The target was the putative CRISPR type TIGR02548-associated protein CasB/Cse2 from Leptospira.

Target sequence: MNTILLNRNQAIIKKISELSSGDLAILRRCNKAPLESERLLPVLGKLGFLKFPEKALIACLYASYHRQEEQPYSIQKFNFGEAFQKAYNPDAKNDKDIRFRGLLAATDQNQLSYRLRQAVRLIKSQSIPIDFSILLRDLYSWNSEEKRVQREWAKGYYSSFDNDQITQPQDDETSFDDIEEND

Starting minibinder, 70 residues: MPEEDMSPKQLLEKNERDRASRAARVKAFEKANPGLTDDQKFTLTQAIMQGVDAKDFQKLLQEFKEEAAQ

Predicted complex (target, then binder):
């Protein structure tokens, strides 16, 4: 893959970053797959994203992280799994690992939208940057049979443990479905 | 029909059809080209999902097939 495809994703992110505070606030209230949310359609239409569910989802995730006048990050050096690993859970439980595994297990757009939004809020709460152009690149391939994106995110998330003792992760694939109703 | 004239329900239905069409194209090229590497599949999927036209897609696919066909 050449840099032209990645640069097109960066232009998409810049377009989102130039929305008004009102439009960003509308996108921030997404609680389903974005194209199933009638209230979002005028803003998504203004962006030209009505044919592209991955762009629509990125717009909502960006709005969950950034406010008006903030500049998007262009870090290109690490994926979302690496970003999620850097976000420390202050409760000292393995809740972060459970959330990460639940995110990788998302199969439909409502699950993915909700779990990514929760992950983005966690990462933001720890001031970890997210390169949304790289996230968009990965979302195009989320449903591949080979699960390449999920494997690459897992490599990024677990790579910091290569030289350390590996703790056994707690895996609860169903627990994240209950969080949606407390938002 | 221009998107400006569609109801929210019509837009949703059209978007689902358009998304399914792109997903079908991805599955079709992967099935038709089993010798492609994961990196090649990832790049070609990006091209489809970003809306690269069929002519440029076929050129890129042919280049990758020649690389794989040692």
């Amino acid at each position: 893959m050449n840099t032209i495809l990645l640069n097109r994703n960066q232009a998409i992110i810049k377009k989102i970053s130039e929305l008004s505070s009102g439009d960003l606030a509308i996108l921030r209230r997404c609680n389903k797959a974005p194209l199933e949310s009638e209230r979002l359609l005028p803003v998504l239409g203004k962006l030209g994203f009505l044919k592209f569910p991955e762009k629509a989802l990125i717009a909502c995730l960006y709005a969950s992280y950034h406010r008006q006048e903030e500049q998007p990050y262009s870090i290109q050096k690490f994926n979302f799994g690496e970003a999620f690993q850097k976000a420390y859970n202050p409760d000292a439980k393995n809740d972060k690992d459970i959330r990460f595994r639940g995110l990788l297990a998302a199969t439909d757009q409502n699950q993915l939208s909700y779990r990514l939004r929760q992950a983005v809020r966690l990462i933001k709460s720890q001031s970890i940057p997210i390169d949304f152009s790289i996230l968009l690149r990965d979302l195009y391939s989320w449903n591949s049979e080979e699960k390449r994106v999920q494997r690459e995110w897992a490599k990024g998330y677990y790579s910091s443990f290569d030289n350390d003792q590996i703790t056994q992760p707690q895996d609860d694939e169903t627990s994240f479905d209950d969080i949606e109703e407390n938002d | 029909m221009p998107e400006e004239d569609m109801s929210p329900k019509q837009l949703l239905e059209k978007n689902e059809r358009d998304r399914a069409s792109r997903a079908a194209r991805v599955k079709a090229f992967e099935k038709a080209n089993p010798g492609l590497t994961d990196d090649q599949k990832f790049t070609l999927t990006q091209a489809i999902m970003q809306g690269v036209d069929a002519k440029d897609f076929q050129k890129l696919l042919q280049e990758f097939k020649e690389e794989a066909a040692q």

All structures and binding outcomes here were predicted by computation, and none was measured.

The first mutant was K41->H/F42->Y/T43->I. Binder K41 had formed a salt bridge with target E146, F42 had rested against target R137, S141 and R148, and T43 had grazed target L5. Predicted binding was far weaker than for the starting design, which remained the current lead. No reliable complex emerged, so the loss could not be traced to a particular contact.

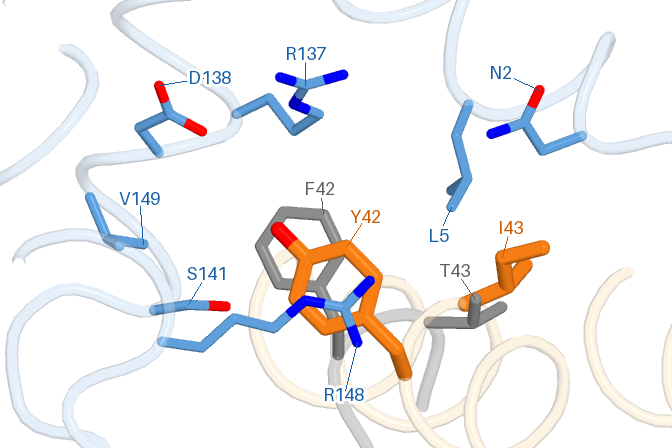
F42->Y/T43->I near target L5, R137, S141 and R148, with old side chains gray, new ones orange and target residues blue. These views use one predicted model apiece and draw its polar contacts as dashes; the discussion ignores those that don't recur across predictions.

In L11->F/K41->E, the binder's leucine had lightly touched target L50, and its lysine had paired with target E146. The mutant scored below the current lead. Its placement was uncertain, though a glutamate facing E146 could have turned attraction into repulsion.

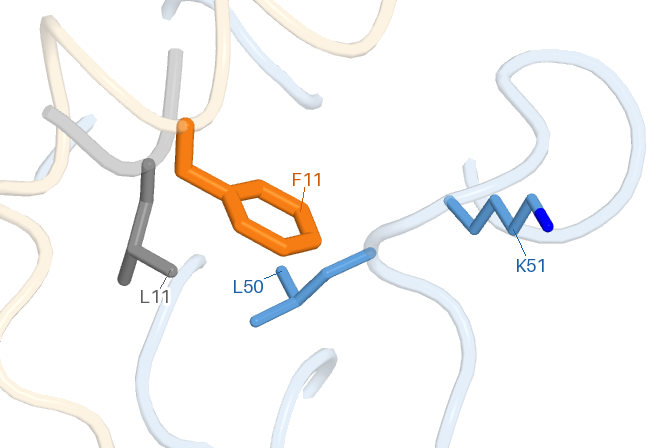
L11->F beside target L50 and K51.

Next came Q46->W/V52->E. Q46, in binder helix 2, had lain against target R137 and Y140 and hydrogen-bonded to the R137 backbone, while loop residue V52 had brushed target L5 and R8. Predicted binding was far stronger, and this mutant became the current lead.

W46 still met target R137 and Y140 but also reached N2, L5, L6 and N9, hydrogen-bonding to N9. E52 only grazed target R8, while binder D56 gained a salt bridge to that arginine. The large indole may have helped by spanning two parts of the target surface, although the edits were not tested separately.

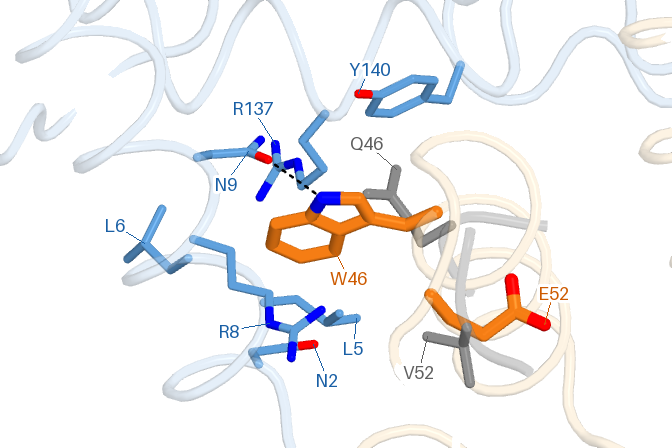
Q46->W/V52->E among target N2, L5, L6, R8, N9, R137 and Y140.

K59->E/E63->I altered binder helix 3, where K59 had leaned on target I4 and E63 on target M1. It scored below the current lead. Neither new side chain held a steady contact, and a new salt bridge from binder E52 to target R8 apparently did not compensate.

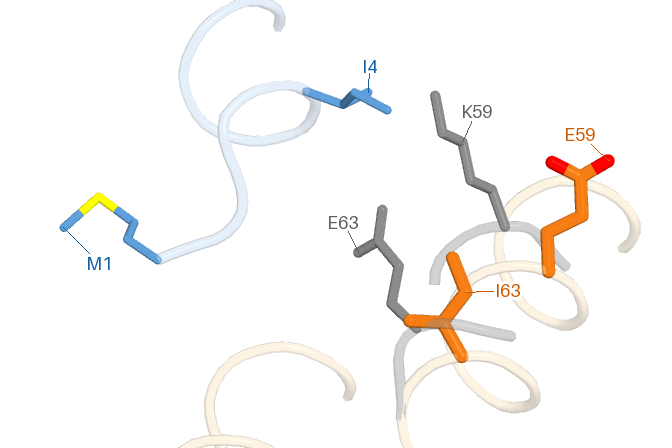
K59->E/E63->I near target M1 and I4.

W46->Q/E63->I replaced the tryptophan spanning target N2, L5, L6, N9, R137 and Y140, along with the glutamate on target M1. Predicted binding weakened. I63 still met M1, and Q46 kept the hydrogen bond to N9 but no longer reached N2 or L6. Reduced packing may have mattered in this particular setting.

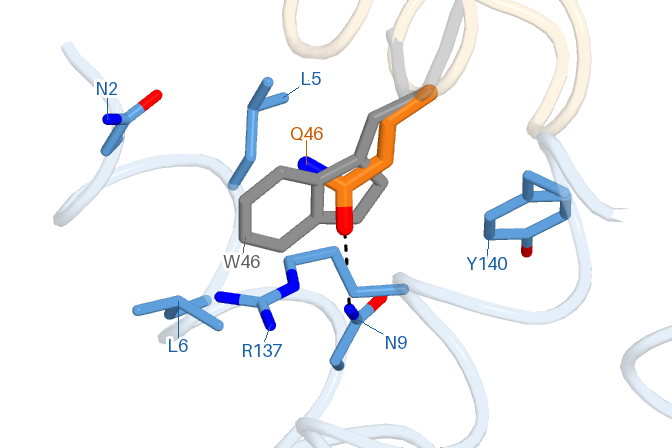
W46->Q among target N2, L5, L6, N9, R137 and Y140.

Both residues changed in M49->L/Q50->P had contacted target Y140, and Q50 had also made a backbone hydrogen bond to target K55. This mutant fell far below the current lead and could not be placed with confidence. Proline lacks a backbone amide hydrogen and may have distorted the end of helix 2, though the leucine could also have contributed.

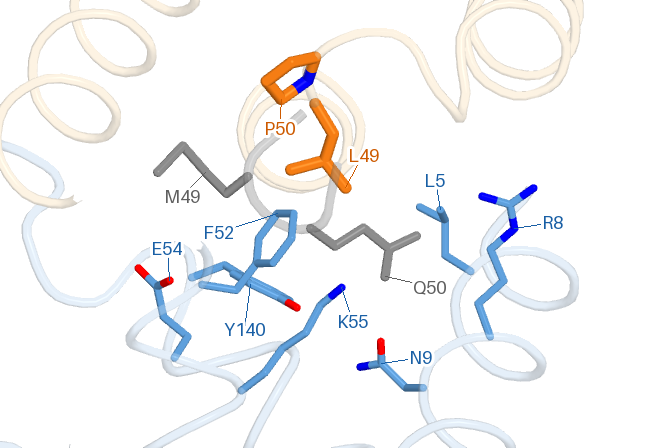
M49->L/Q50->P laid onto the earlier design's pose, near target K55 and Y140.

F42->Q/G51->V changed the ring lying on target R137, S141 and R148 and a loop glycine that skimmed target F52. Predicted binding was weaker. Q42 retained only R137, V51 still skimmed F52, and binder D39 lost its salt bridge to target R148. Glutamine probably covered this patch less well than a flat ring, which can lie along arginine side chains.

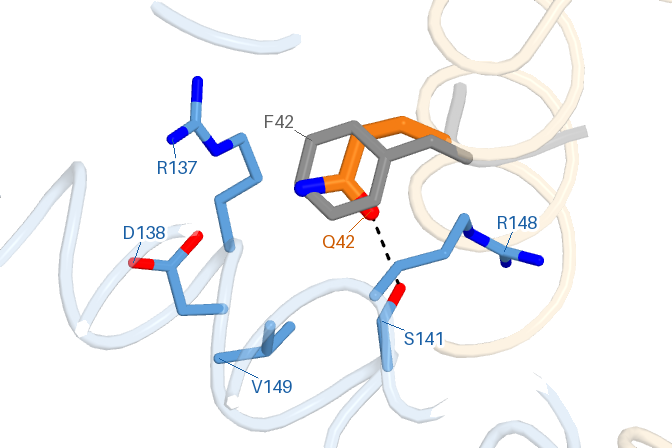
F42->Q beside target R137, S141 and R148.

In A47->I/M49->H/Q50->W, the alanine had sat against target L5 and the other two residues against target Y140, with Q50 also bonded through backbone to target K55. The mutant scored far below the current lead. No dependable pose was found; crowding by the tryptophan was one possible cause.

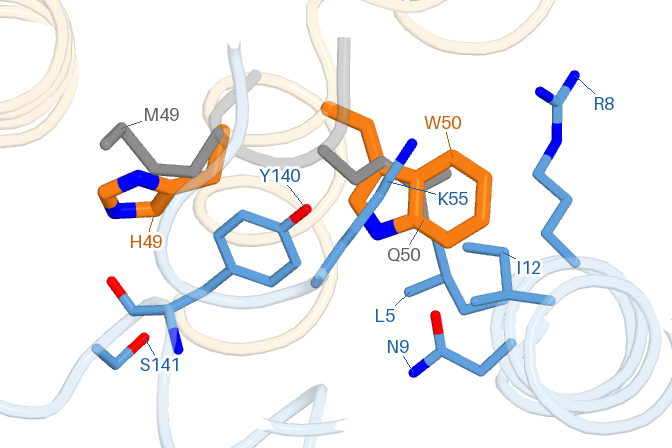
M49->H/Q50->W near target L5, R8, N9, K55 and Y140.

F42->E/T43->N/E52->W replaced the phenylalanine on target R137, S141 and R148, a threonine hydrogen-bonded to target N2, and a glutamate grazing target R8. Predicted binding dropped sharply, and the binder had no reliable placement. Losing the ring may have outweighed any attraction between E42 and the target arginines, but the other edits clouded that reading.

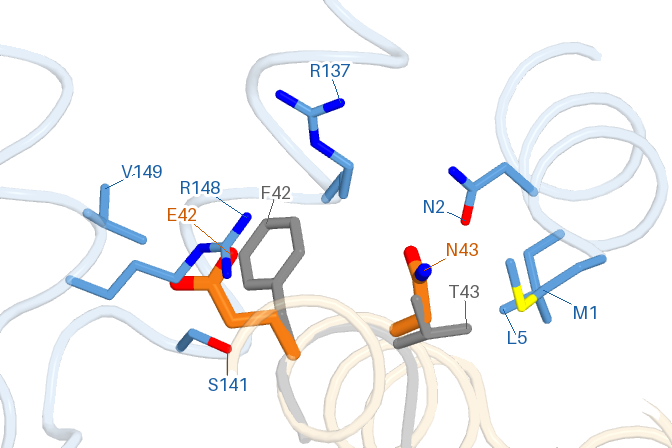
F42->E/T43->N laid onto the earlier design's pose, near target N2, R137, S141 and R148.

Before the edits D53->Y/E63->K, binder D53 had formed a salt bridge with target R8, and E63 had touched target M1. The mutant scored below the current lead. K63 kept the M1 contact, whereas Y53 found no steady partner, suggesting a cost for removing the negative charge near R8.

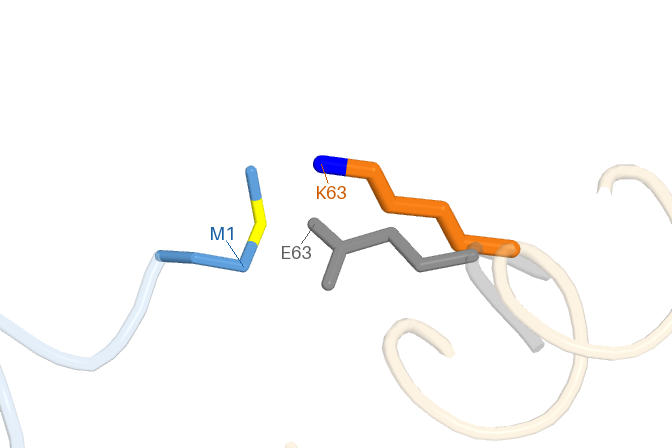
E63->K beside target M1, with the old binder laid onto the new pose.

G51->A/E63->I changed the glycine at the edge of target F52 and the glutamate on target M1. Predicted binding was stronger, and both edits passed into the current lead. A51 made only glancing contact with F52, but I63 now nestled against target I4 and L5, and binder E52 settled against F52.

Because E63->I had also appeared in two lower-scoring mutants, its effect probably depended on its companions. Alanine may have restrained the loop in a way that let the isoleucine reach this nonpolar patch.

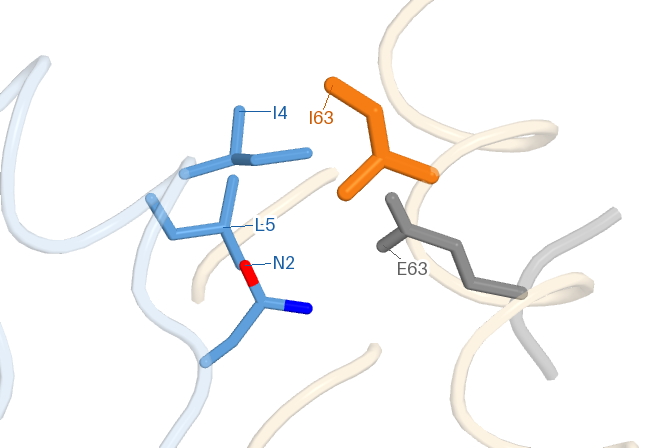
E63->I near target N2, I4 and L5, with the old binder laid onto the new pose.

The next mutant was R25->E/W46->Q/I63->V. Binder R25 had lacked a steady partner, W46 had contacted target M1, L5, L6, N9, R137 and Y140, and I63 had met target I4 and L5. It scored above the current lead and replaced it.

E25 also lacked a partner, and V63 lay on target M1. Q46 kept target R137 and Y140 and hydrogen-bonded to the R137 backbone and to S141, while binder L12 gained target K51 and P53. Restoring glutamine had earlier accompanied weaker predicted binding, but with a hydrogen bond to target N9 instead. A subtly different seating may have suited it here, although no single edit could be credited.

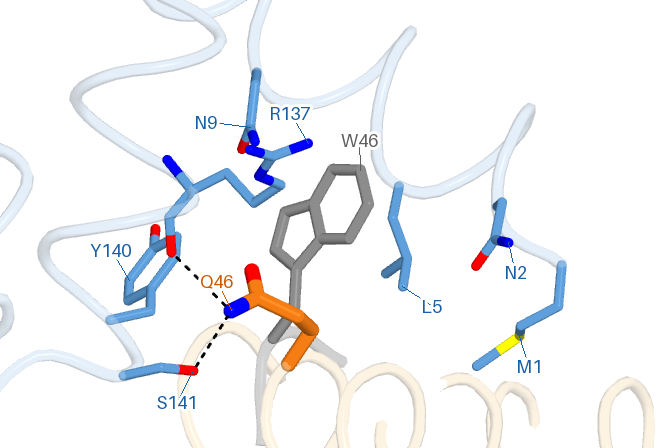
W46->Q among target M1, L5, N9, R137, Y140 and S141.

L12->N/L60->V replaced a helix 1 leucine lying on target L35, K51 and P53 and a helix 3 leucine lying on target M1, L5 and R8. Predicted binding was weaker. N12 merely brushed target E36, and V60 scarcely reached M1 and R8. A polar side chain at one site and a shorter one at the other probably gave up useful nonpolar packing.

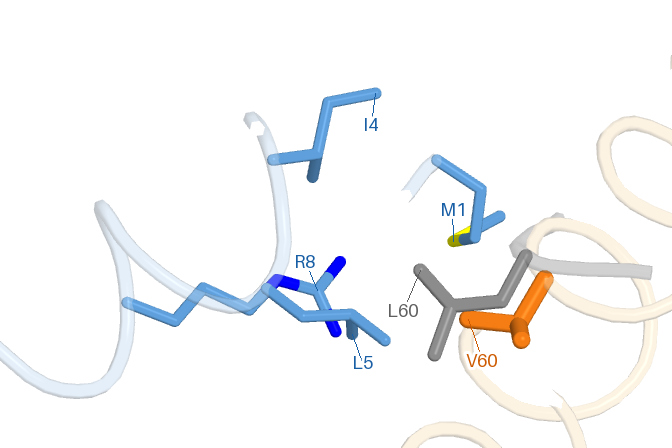
L60->V near target M1, I4, L5 and R8.

In Q10->E/A23->K/A47->I, the first two positions had made no lasting target contact, and A47 had just reached target M1. The mutant scored about level with the current lead, which was kept. E10 and K23 stayed unengaged. I47 packed against M1 while binder F64 lost it, perhaps an even exchange.

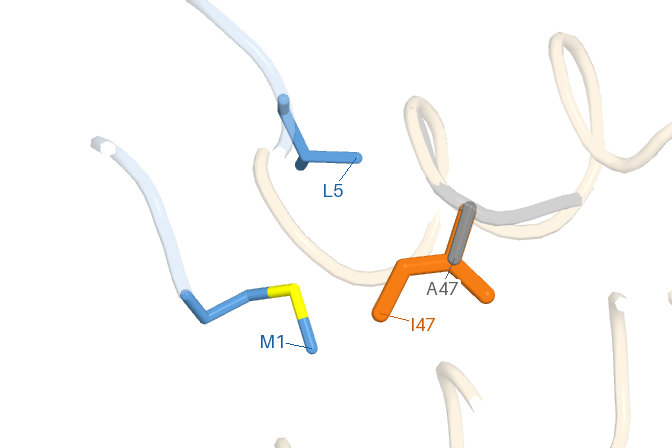
A47->I beside target M1 and L5.

M49->Y/Q50->N changed the methionine on target Y140 and the glutamine on target L5 and Y140. Predicted binding was essentially unchanged, and the edits were not retained. Both new residues preserved those contacts, which may explain why they were tolerated. N50 added hydrogen bonds to target R8 and N9 without evident net benefit.

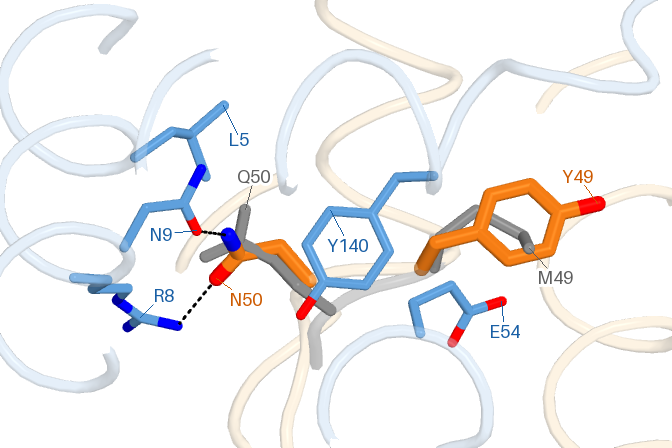
M49->Y/Q50->N among target L5, R8, N9 and Y140.

A47->I/L61->F altered the alanine at the fringe of target M1 and a leucine with no steady target partner. It scored about the same as the current lead and was set aside. I47 met target M1 and L5, F61 remained unengaged, and binder F64 again lost M1, suggesting that positions 47 and 64 competed for it.

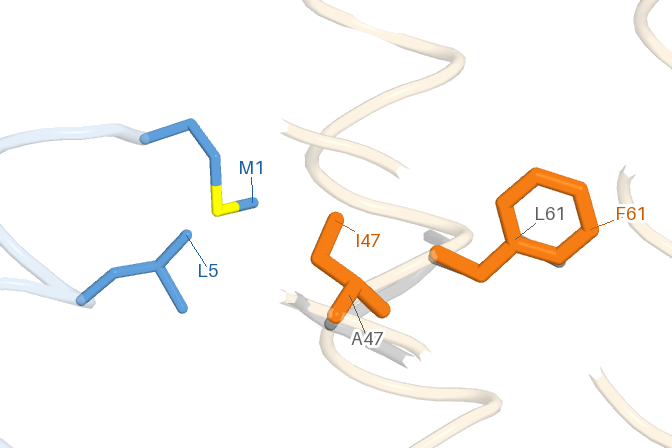
A47->I/L61->F with target M1 and L5.

The best design overall came from the R25->E/W46->Q/I63->V mutant. Relative to the start it carried R25->E/G51->A/V52->E/E63->V, and its predicted binding was far stronger, with a confidently modelled interface.

Final sequence: MPEEDMSPKQLLEKNERDRASRAAEVKAFEKANPGLTDDQKFTLTQAIMQAEDAKDFQKLLQVFKEEAAQ

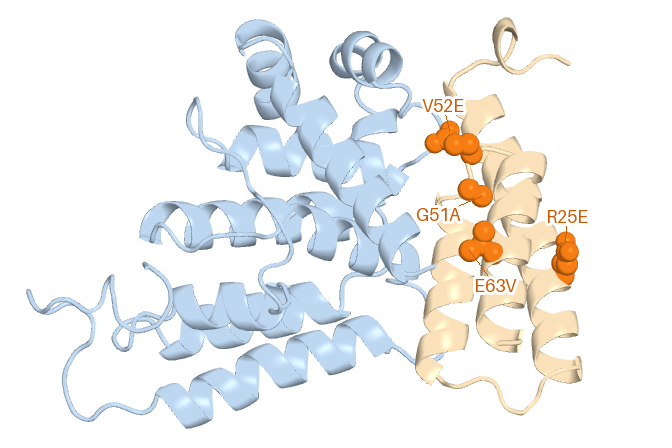
The final complex, with the target pale blue, the binder pale orange and side chains that differ from the start as orange spheres.

The predictions favored a binder whose helix 2 laid phenylalanine 42 across target R137, S141 and R148, with D39 pairing with R148. Position 46 could serve target R137 and Y140 as either a hydrogen-bonding glutamine or a broad tryptophan, depending on the other edits. Against target Y140, binder positions 49 and 50 accepted methionine with glutamine or tyrosine with asparagine.

On either side, the predictions favored nonpolar packing: binder L12 on target L35, K51 and P53, binder L60 on target M1, L5 and R8, and binder V63 and F64 on target M1. They also favored a small residue at 51 and complementary charges, with binder E3, E52, D56 and R19 facing target K51, K55, R8 and E54, respectively.

Changes to avoid, each seen only alongside other edits, were replacing binder F42 or K41, putting proline or tryptophan at 50, removing the acid at 53, and trading the leucines at 12 and 60 for polar or shorter side chains.